# Binding the Hpt protein from Sediminispirochaeta: interface notes

Look first for a methionine. It sits on a helix of the target, long, flexible and greasy, and in the starting model both chains of the antibody reach it: a leucine from VH and another from VL. Around it the site is mixed. Leucines and alanines offer nonpolar surface, while acidic residues, an asparagine and a lysine bring charge and polarity.

The target is the Hpt protein from Sediminispirochaeta, and the sequence used here may be only one domain of it. Hpt proteins typically relay phosphate groups in bacterial signalling through a histidine. The binder is an antibody Fv, made of VH and VL.

Target sequence: MRCMETIIHFDAAESALRLDRETLLMLLDAFFSTREDYIKPIKGAIESRDAEALRSEAHRLKGAANNLRVTKIGTLAQTLEKSSSDADPSLLLSTLEQIEVSFSAGEKELSVLKSEV

Starting binder, VH and VL: VH: EVQLQESGPSLVKPSQTLSLTCSVTGDSVSSGIWSWIRKFPGNKLEYMGYIFGAGTTAYHPSLKSRISITRDTSKNQYYLQLNSVTTEDTATYYCASLTGEVWGAGTTVTVSS VL: DIVLTQSPATLSVTPGDSVSLSCRASQSILNLLHWYQQKSHESPRLLIKYATQSLSGIPSRFSGSGSGTDFTLSINSVETEDFGMYFCQQLFSFPLTFGGGTKLEIK

Folding the sequences together gives this model.
Amino acid sequence: MRCMETIIHFDAAESALRLDRETLLMLLDAFFSTREDYIKPIKGAIESRDAEALRSEAHRLKGAANNLRVTKIGTLAQTLEKSSSDADPSLLLSTLEQIEVSFSAGEKELSVLKSEV
Amino acid sequence: EVQLQESGPSLVKPSQTLSLTCSVTGDSVSSGIWSWIRKFPGNKLEYMGYIFGAGTTAYHPSLKSRISITRDTSKNQYYLQLNSVTTEDTATYYCASLTGEVWGAGTTVTVSS
Amino acid sequence: DIVLTQSPATLSVTPGDSVSLSCRASQSILNLLHWYQQKSHESPRLLIKYATQSLSGIPSRFSGSGSGTDFTLSINSVETEDFGMYFCQQLFSFPLTFGGGTKLEIK
Repeated sequence: MRCMETIIHFDAAESALRLDRETLLMLLDAFFSTREDYIKPIKGAIESRDAEALRSEAHRLKGAANNLRVTKIGTLAQTLEKSSSDADPSLLLSTLEQIEVSFSAGEKELSVLKSEV
Repeated sequence: EVQLQESGPSLVKPSQTLSLTCSVTGDSVSSGIWSWIRKFPGNKLEYMGYIFGAGTTAYHPSLKSRISITRDTSKNQYYLQLNSVTTEDTATYYCASLTGEVWGAGTTVTVSS
Repeated sequence: DIVLTQSPATLSVTPGDSVSLSCRASQSILNLLHWYQQKSHESPRLLIKYATQSLSGIPSRFSGSGSGTDFTLSINSVETEDFGMYFCQQLFSFPLTFGGGTKLEIK
């Protein structure tokens, strides 16, 4: 039996940010619709082996994701942020792939949340 | 009572950077979500972007290469920088809360030689 | 980007008239639409949030209706302070966008 992992912890975000449902939906839409603003710089940093850029961009994604209680993406971003300068590039790219899958899964969750207004 | 007030230059030359400040009183900039909106001649409004108190931002795709929104929690302010301006950036600039419940008075910026 | 089309562009009325202003979205935006008023030399003022929700301090003569793609702002018995511009804004999809506005003016 496969367990579907929740990407968007909506109730937690609503409580933590003290926002109404509609405002939180709009913020989540902005986060997911601008995913390439996080993914492209991270991918570039891995490919150029720029450990400082990777740490900085991963920190930025972690902050944004955790702020909205999209905690799987935040945890994966933290893995990249804390990676050593000697980390295996194939392992870093695998983590980035998990981030991309999590973005796609979260976009589907958001579509459902919007339809239940 | 939350109040927002814009400040900055009224005239900027083409190719320069437009820099504006929004001063927030009655609430902490660190606990809100704050936006920049501009109104062009002819009454067209554009939502430029916003910033969380924690520093995370979202920008209009057409401005993404030129815009920066930042904040300083110790001064209770947030900022707009718009690089490489042209005469088409002439507008009245507003700071506002995310959902438009509070607006600043607006500041008119002319981009001209 | 979601386009909001407001009509009419200008509406000329006598105080005491009741009016309706239209905002039409290029795709369904559910109820995620705000209405603003902007008088000359003033900043925008939020009148109605999420298509239908009234706000404290806004006169009860203002009401909103609609969902999906077709939205209406109604003003029952227009008063002289109501003249100015009216804008709708969608909050469904980033980037957030505004309608082109309706000017309410004295006949």

The structures are computed, and so is every effect on binding, judged from how a structure prediction model rates the interface; nothing here is measured. Residues are numbered sequentially along each chain, so positions can differ from the usual antibody schemes.

The methionine is the target's Met26, next to Leu27. In the starting model VH Leu98 and VL Leu96 contact Met26, while VH Tyr50, Phe52 and Leu98 cover Leu27. At the edges, VH Lys64 forms a salt bridge with the target's Asp37, and VL Tyr50 hydrogen-bonds to Asp20 and Thr23. Each variant below changes the best design so far, called the reference.

## CDR-H2 across Leu27, Asn67 and Leu68

The variant here is VH Phe52Asn. As far as binding the target goes, Phe52Asn is predicted to be neutral, so the reference stays as it is. Phe52 lies against the target's Leu27, Asn67 and Leu68. Asn52 gives up that nonpolar cover and hydrogen-bonds to Asn67 instead. Nearby, VH Ala54 gains contact with Asn67, while VH Lys64 and Thr99 lose their packing against Asp37 and Thr23, and VL Tyr50 loses its hydrogen bond to Asp20. The polar bond may make up for part of the lost nonpolar contact, though the contacts alone don't show why the balance comes out even.

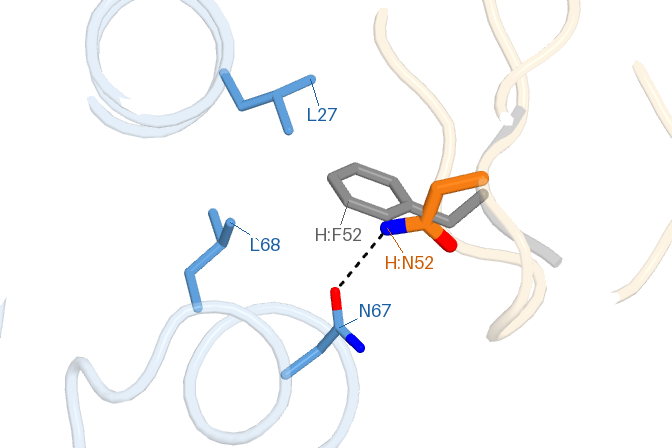
Close-up of VH Phe52Asn with the target's Leu27, Asn67 and Leu68; the old side chain is gray, the new one orange and the target's residues blue. Here and below, any dashes link polar atoms that lie close in one sampled model; the text goes by what most predictions agree on, which may be fewer bonds.

The same position takes a different side chain in VH Phe52Trp. The verdict on Phe52Trp is improved binding, as computed, and the swap is carried forward into the reference. Trp52 keeps the contacts Phe52 has with Leu27, Asn67 and Leu68 and adds the target's Leu17. There are losses elsewhere: VH Ile33 no longer meets Leu19, Lys64 no longer packs against Asp37, and Leu98 lets go of Leu27. A likely reason for the gain is size, since tryptophan is the larger aromatic and can cover more of this leucine-rich surface.

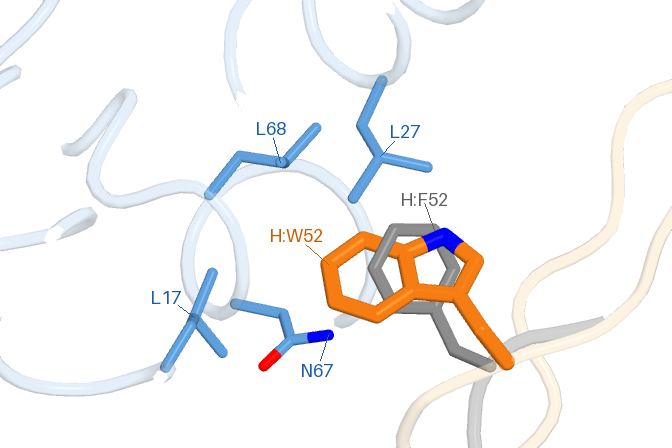
Close-up of VH Phe52Trp with the target's Leu17, Leu27, Asn67 and Leu68.

Two positions earlier in the same loop, the swap is VH Tyr50Trp. Grafting Tyr50Trp onto the reference is predicted to improve its grip on the target, and the swap is kept. Tyr50 rests against the target's Leu27 and Ala30. Trp50 holds both and extends to Met26, and VH Ile33 regains its contact with Leu19. All of these target residues are nonpolar, so the larger aromatic surface probably suits them, much as it seems to at position 52.

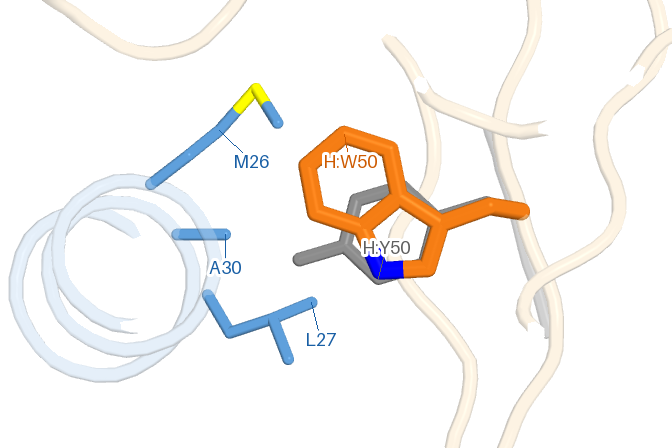
Close-up of VH Tyr50Trp with the target's Met26, Leu27 and Ala30.

## CDR-L3 near Asp29, Ala30 and Lys114

On the VL side, the variant is Ser93Trp. Here Ser93Trp is expected to keep binding steady, and the reference is unchanged. Ser93 only grazes the target's Asp29 and Lys114. Trp93 makes a fuller contact with Lys114 but loses the slight touch on Asp29. The added surface meets a charged lysine rather than a greasy patch, which may be why it brings no predicted gain.

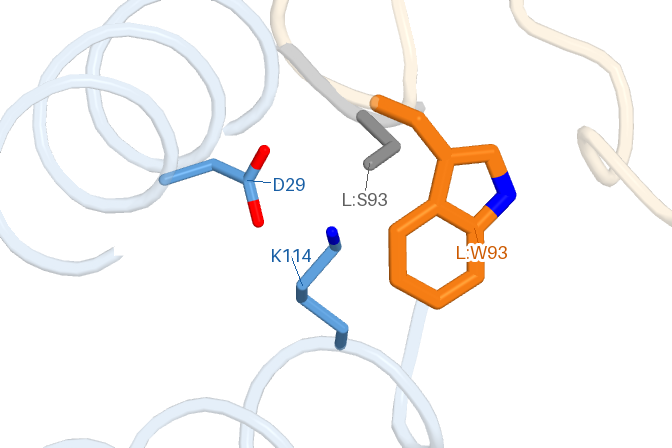
Close-up of VL Ser93Trp with the target's Asp29 and Lys114.

The neighbouring residue is changed in VL Phe94Gly. The Phe94Gly change seems to hurt, and the predicted loss is large; the reference keeps Phe94. Phe94 lies against the target's Ala30 and Thr34, while its backbone hydrogen-bonds to Asp29. With glycine, the model doesn't settle on a reliable placement, so the new contacts can't be read. What is certain is that glycine has no side chain to replace the phenylalanine ring, and the loss of that nonpolar bulk is a plausible cause.

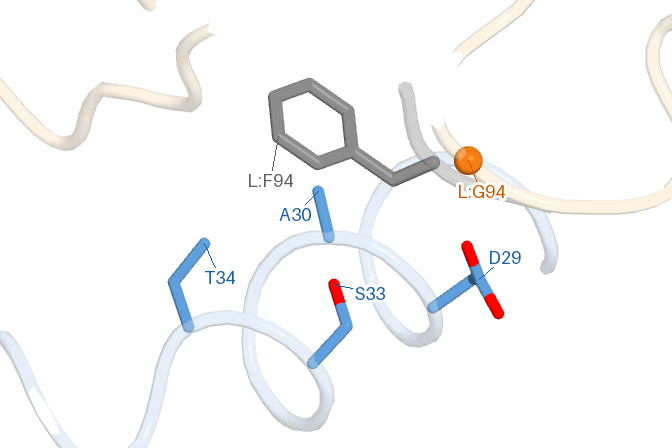
Close-up of VL Phe94Gly with the target's Asp29, Ala30, Ser33 and Thr34.

## VH position 52 revisited

Position 52 now holds tryptophan, and the variant is VH Trp52Asn. Introduced into this binder, Trp52Asn is a predicted setback for binding, and a large one, so Trp52 stays. Trp52 covers the target's Leu17, Leu27, Asn67 and Leu68. Asn52 keeps only Asn67, through a hydrogen bond. The likely cost is the nonpolar cover over the leucines, which a small polar side chain can't supply.

This sits beside the earlier Phe52Asn variant, where the same asparagine leaves predicted binding about level. The two starting points differ: here the reference has Trp52 rather than Phe52, and Trp50 rather than Tyr50. The contacts don't settle how much each difference matters.

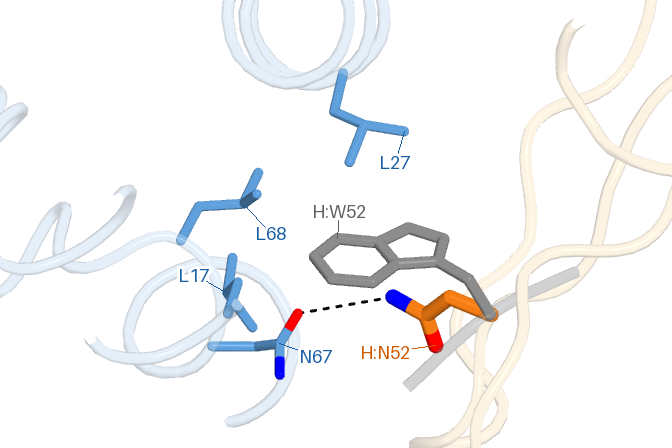
Close-up of VH Trp52Asn with the target's Leu17, Leu27, Asn67 and Leu68.

## CDR-L1 beside Glu22 and Val117

In CDR-L1, the variant is VL Leu32Phe. As far as binding the target goes, Leu32Phe is neutral by prediction, and the reference keeps leucine. Leu32 lies against the target's Glu22. Phe32 does the same and also reaches Val117. A larger nonpolar side chain finds a nonpolar neighbour here, yet the extra contact doesn't register as a gain.

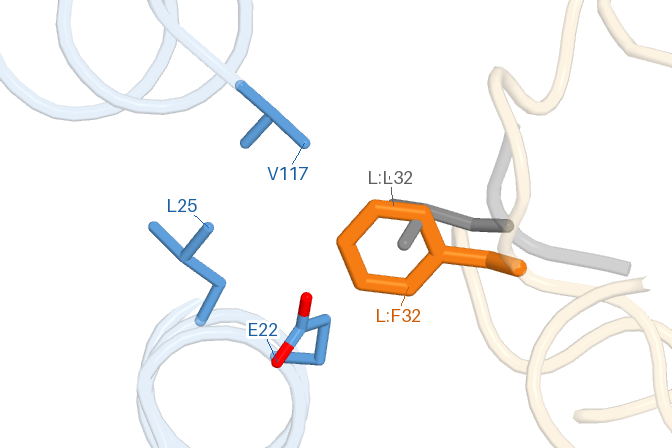
Close-up of VL Leu32Phe with the target's Glu22, Leu25 and Val117.

The same leucine is cut back in VL Leu32Ala. The verdict on Leu32Ala is unchanged binding, again as a prediction, and the reference stands. Ala32 has no steady contact with the target, so the one with Glu22 goes, and VH Ile33 also loses its contact with Leu27. Taken with Leu32Phe, this suggests that position 32 carries little of the predicted binding: neither a larger nor a smaller nonpolar side chain shifts it noticeably. One possible reason is that a charged glutamate gains little from a greasy partner.

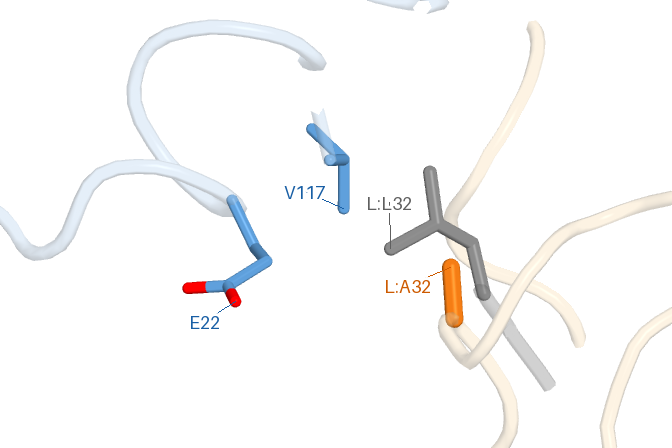
Close-up of VL Leu32Ala with the target's Glu22 and Val117.

## CDR-L3 from position 91 to 94

Back in CDR-L3, the variant is VL Ser93Thr. Grafting Ser93Thr onto the reference is predicted to leave its grip on the target unchanged, and serine is retained. Both side chains make only marginal contact with the target's Asp29 and Lys114. Threonine keeps serine's hydroxyl and adds a methyl group, a small change that gives the interface little new to work with.

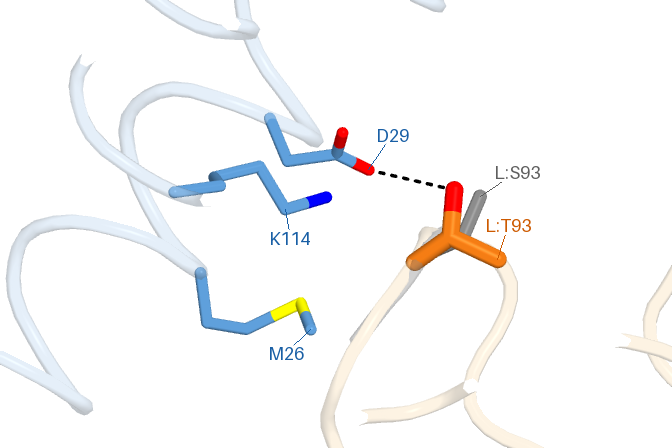
Close-up of VL Ser93Thr with the target's Met26, Asp29 and Lys114.

One residue earlier, the swap is VL Phe92Tyr. Here Phe92Tyr keeps modelled binding steady, and the reference keeps phenylalanine. Phe92 lies against the target's Lys114 and hydrogen-bonds to it through its backbone. Tyr92 preserves both interactions. The aromatic ring is still there, and the added hydroxyl brings no new contact, which fits the level result.

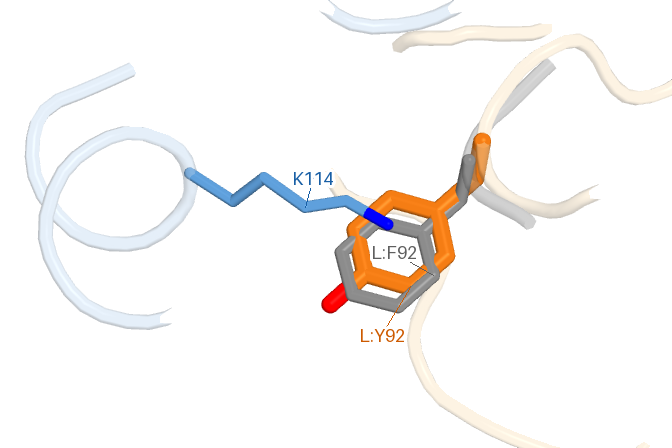
Close-up of VL Phe92Tyr with the target's Lys114.

Position 94 is tried again with VL Phe94Val. The Phe94Val change seems to hurt, with a large predicted loss, and the reference keeps Phe94. Val94 retains the backbone hydrogen bond to the target's Asp29 and the contact with Ala30, but no longer reaches Thr34. Valine is nonpolar too, so greasy character alone doesn't appear to be enough. Together with the glycine variant, this points to the size of the phenylalanine side chain as what matters, although losing one contact seems a modest explanation for so large a drop.

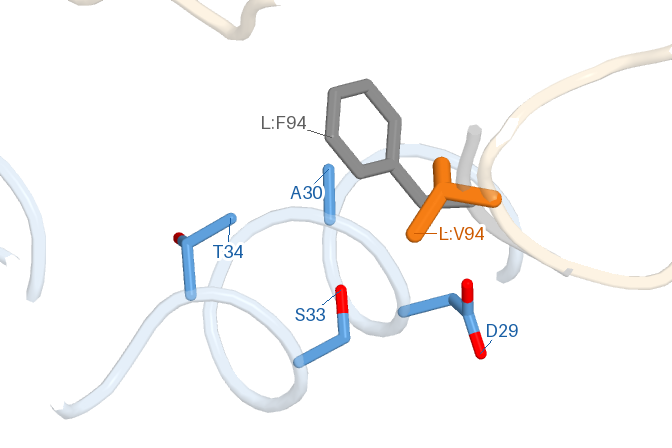
Close-up of VL Phe94Val with the target's Asp29, Ala30, Ser33 and Thr34.

A polar side chain comes next at position 93, in VL Ser93Asn. Introduced into this binder, Ser93Asn is a neutral change for predicted binding, and the reference is unchanged. Asn93 forms a hydrogen bond to the target's Lys114, where Ser93 has only a glancing contact. The new bond may simply be worth little overall. Tryptophan, threonine and asparagine all leave this position level, so it looks tolerant of size and polarity alike.

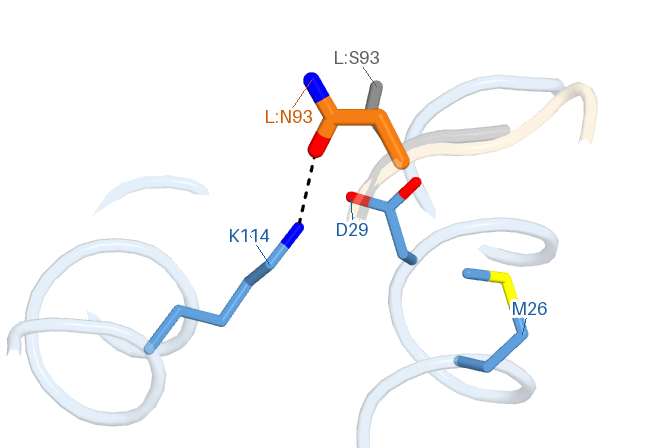
Close-up of VL Ser93Asn with the target's Met26, Asp29 and Lys114.

At the start of this stretch, the variant is VL Leu91Phe. As far as binding the target goes, Leu91Phe is predicted to be beneficial, and the swap joins the reference. Leu91 touches only the target's Met26. Phe91 keeps that contact and adds Glu22 and Thr23. The larger aromatic side chain probably helps by covering more of the helix around Met26.

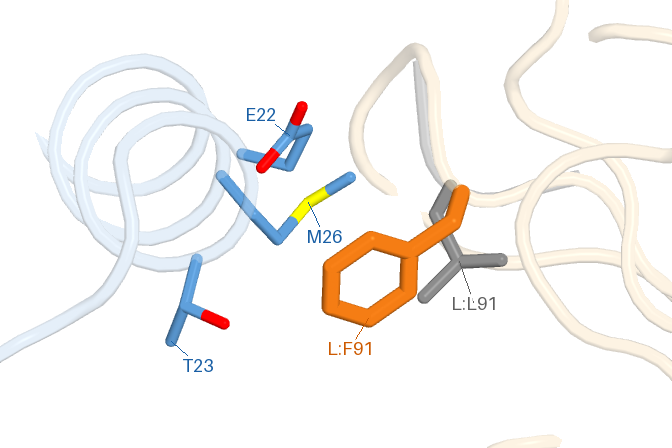
Close-up of VL Leu91Phe with the target's Glu22, Thr23 and Met26.

## CDR-H2 toward Ala64

On VH again, the variant is Thr56Tyr. The verdict on Thr56Tyr is reduced binding, by prediction, and the reference keeps threonine. Thr56 makes a small contact with the target's Ala64. Tyr56 keeps it, adds Leu27, Phe31 and Leu68, and hydrogen-bonds to the backbone of Leu27 and Phe31. VH Trp52 and Leu98 gain contacts too. Against this, VH Ile33 loses Leu19 and Leu27, and VL Phe94 loses its packing against Asp29. The bulky tyrosine may disturb neighbours that already fit well, but the contacts don't clearly explain the loss.

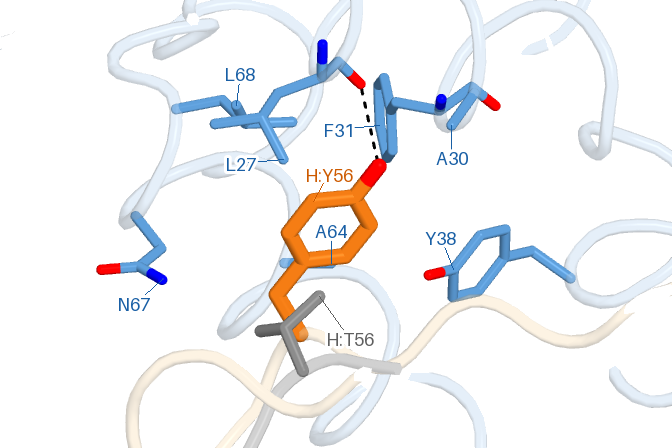
Close-up of VH Thr56Tyr with the target's Leu27, Ala30, Phe31, Tyr38, Ala64, Asn67 and Leu68.

The same threonine is replaced in VH Thr56Ile. Grafting Thr56Ile onto the reference leaves its predicted grip on the target unchanged, and threonine stays. Ile56 holds the contact with Ala64 and adds Asn67. Isoleucine is only a little larger than threonine, and its extra nonpolar surface partly faces a polar asparagine, which may be why nothing is gained.

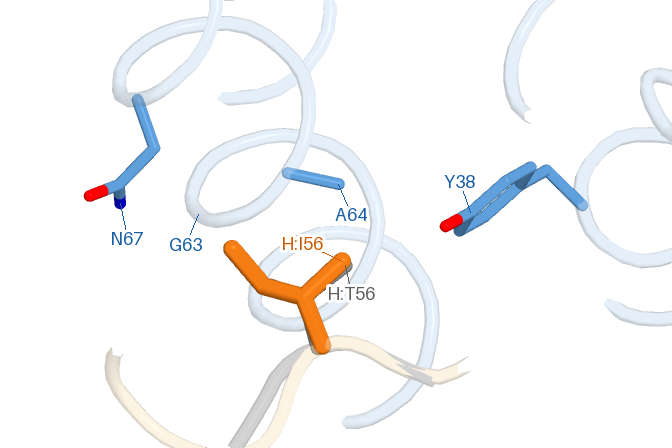
Close-up of VH Thr56Ile with the target's Tyr38, Gly63, Ala64 and Asn67.

Nearby in the loop, the swap is VH Ala54Gln. Here Ala54Gln is computed to keep binding steady, and the reference keeps alanine. Ala54 has only a faint contact with the target's Asn67, and Gln54 does no better. The longer, polar side chain finds no firm partner, so a level result is unsurprising.

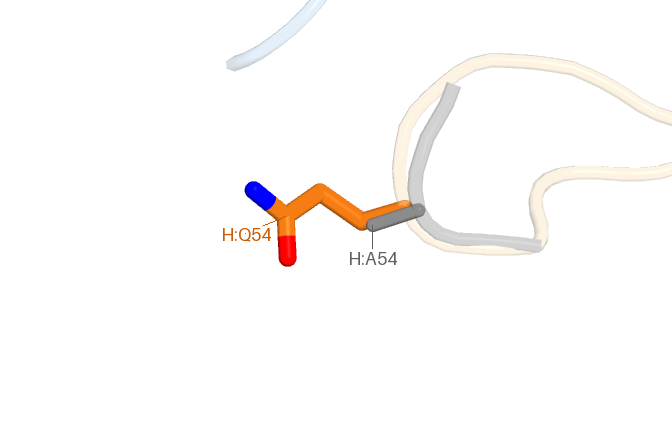
Close-up of VH Ala54Gln, where no target residue is close enough to be drawn.

## The best design

The best design carries VH Tyr50Trp, VH Phe52Trp and VL Leu91Phe, and its predicted binding is far better than the starting binder's.

Final binder, VH and VL: VH: EVQLQESGPSLVKPSQTLSLTCSVTGDSVSSGIWSWIRKFPGNKLEYMGWIWGAGTTAYHPSLKSRISITRDTSKNQYYLQLNSVTTEDTATYYCASLTGEVWGAGTTVTVSS VL: DIVLTQSPATLSVTPGDSVSLSCRASQSILNLLHWYQQKSHESPRLLIKYATQSLSGIPSRFSGSGSGTDFTLSINSVETEDFGMYFCQQFFSFPLTFGGGTKLEIK

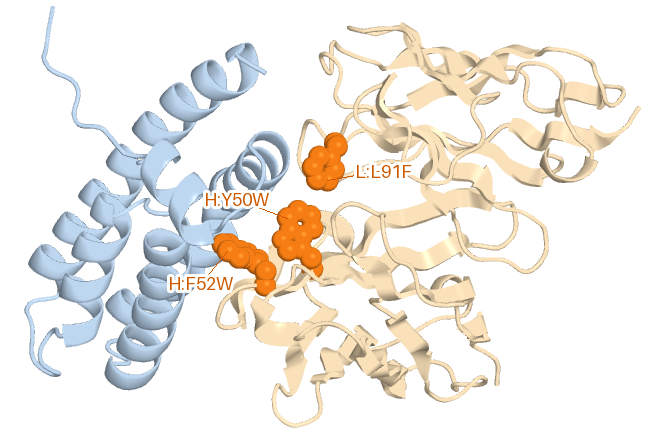
The whole final complex, with the target in pale blue, the binder in pale orange and the side chains that differ from the start as orange spheres.

## What this target wants from a binder

The predictions favor broad aromatic side chains over the nonpolar part of the site. On VH, tryptophan at 50 is preferred to tyrosine, and tryptophan at 52 to phenylalanine; together they cover Leu17, Met26, Leu27, Ala30 and Leu68. Asparagine at 52 is best avoided once tryptophan is in place, though its effect depends on the surrounding design. On VL, phenylalanine at 91 is preferred to leucine beside Met26, and phenylalanine at 94 looks essential, since both glycine and valine bring large predicted losses.

Other positions are more forgiving. VL 32, 92 and 93 and VH 54 stay level with everything tried, so they offer room for changes made for other reasons. VH 56 accepts threonine or isoleucine, but tyrosine is disfavored even though it adds contacts. More contact is not, by itself, a sign of better predicted binding.

The polar links at the edges, from VH Lys64 to Asp37 and from VL Tyr50 to Asp20, remain in the final model. Neither residue is varied here, so their importance is an open question.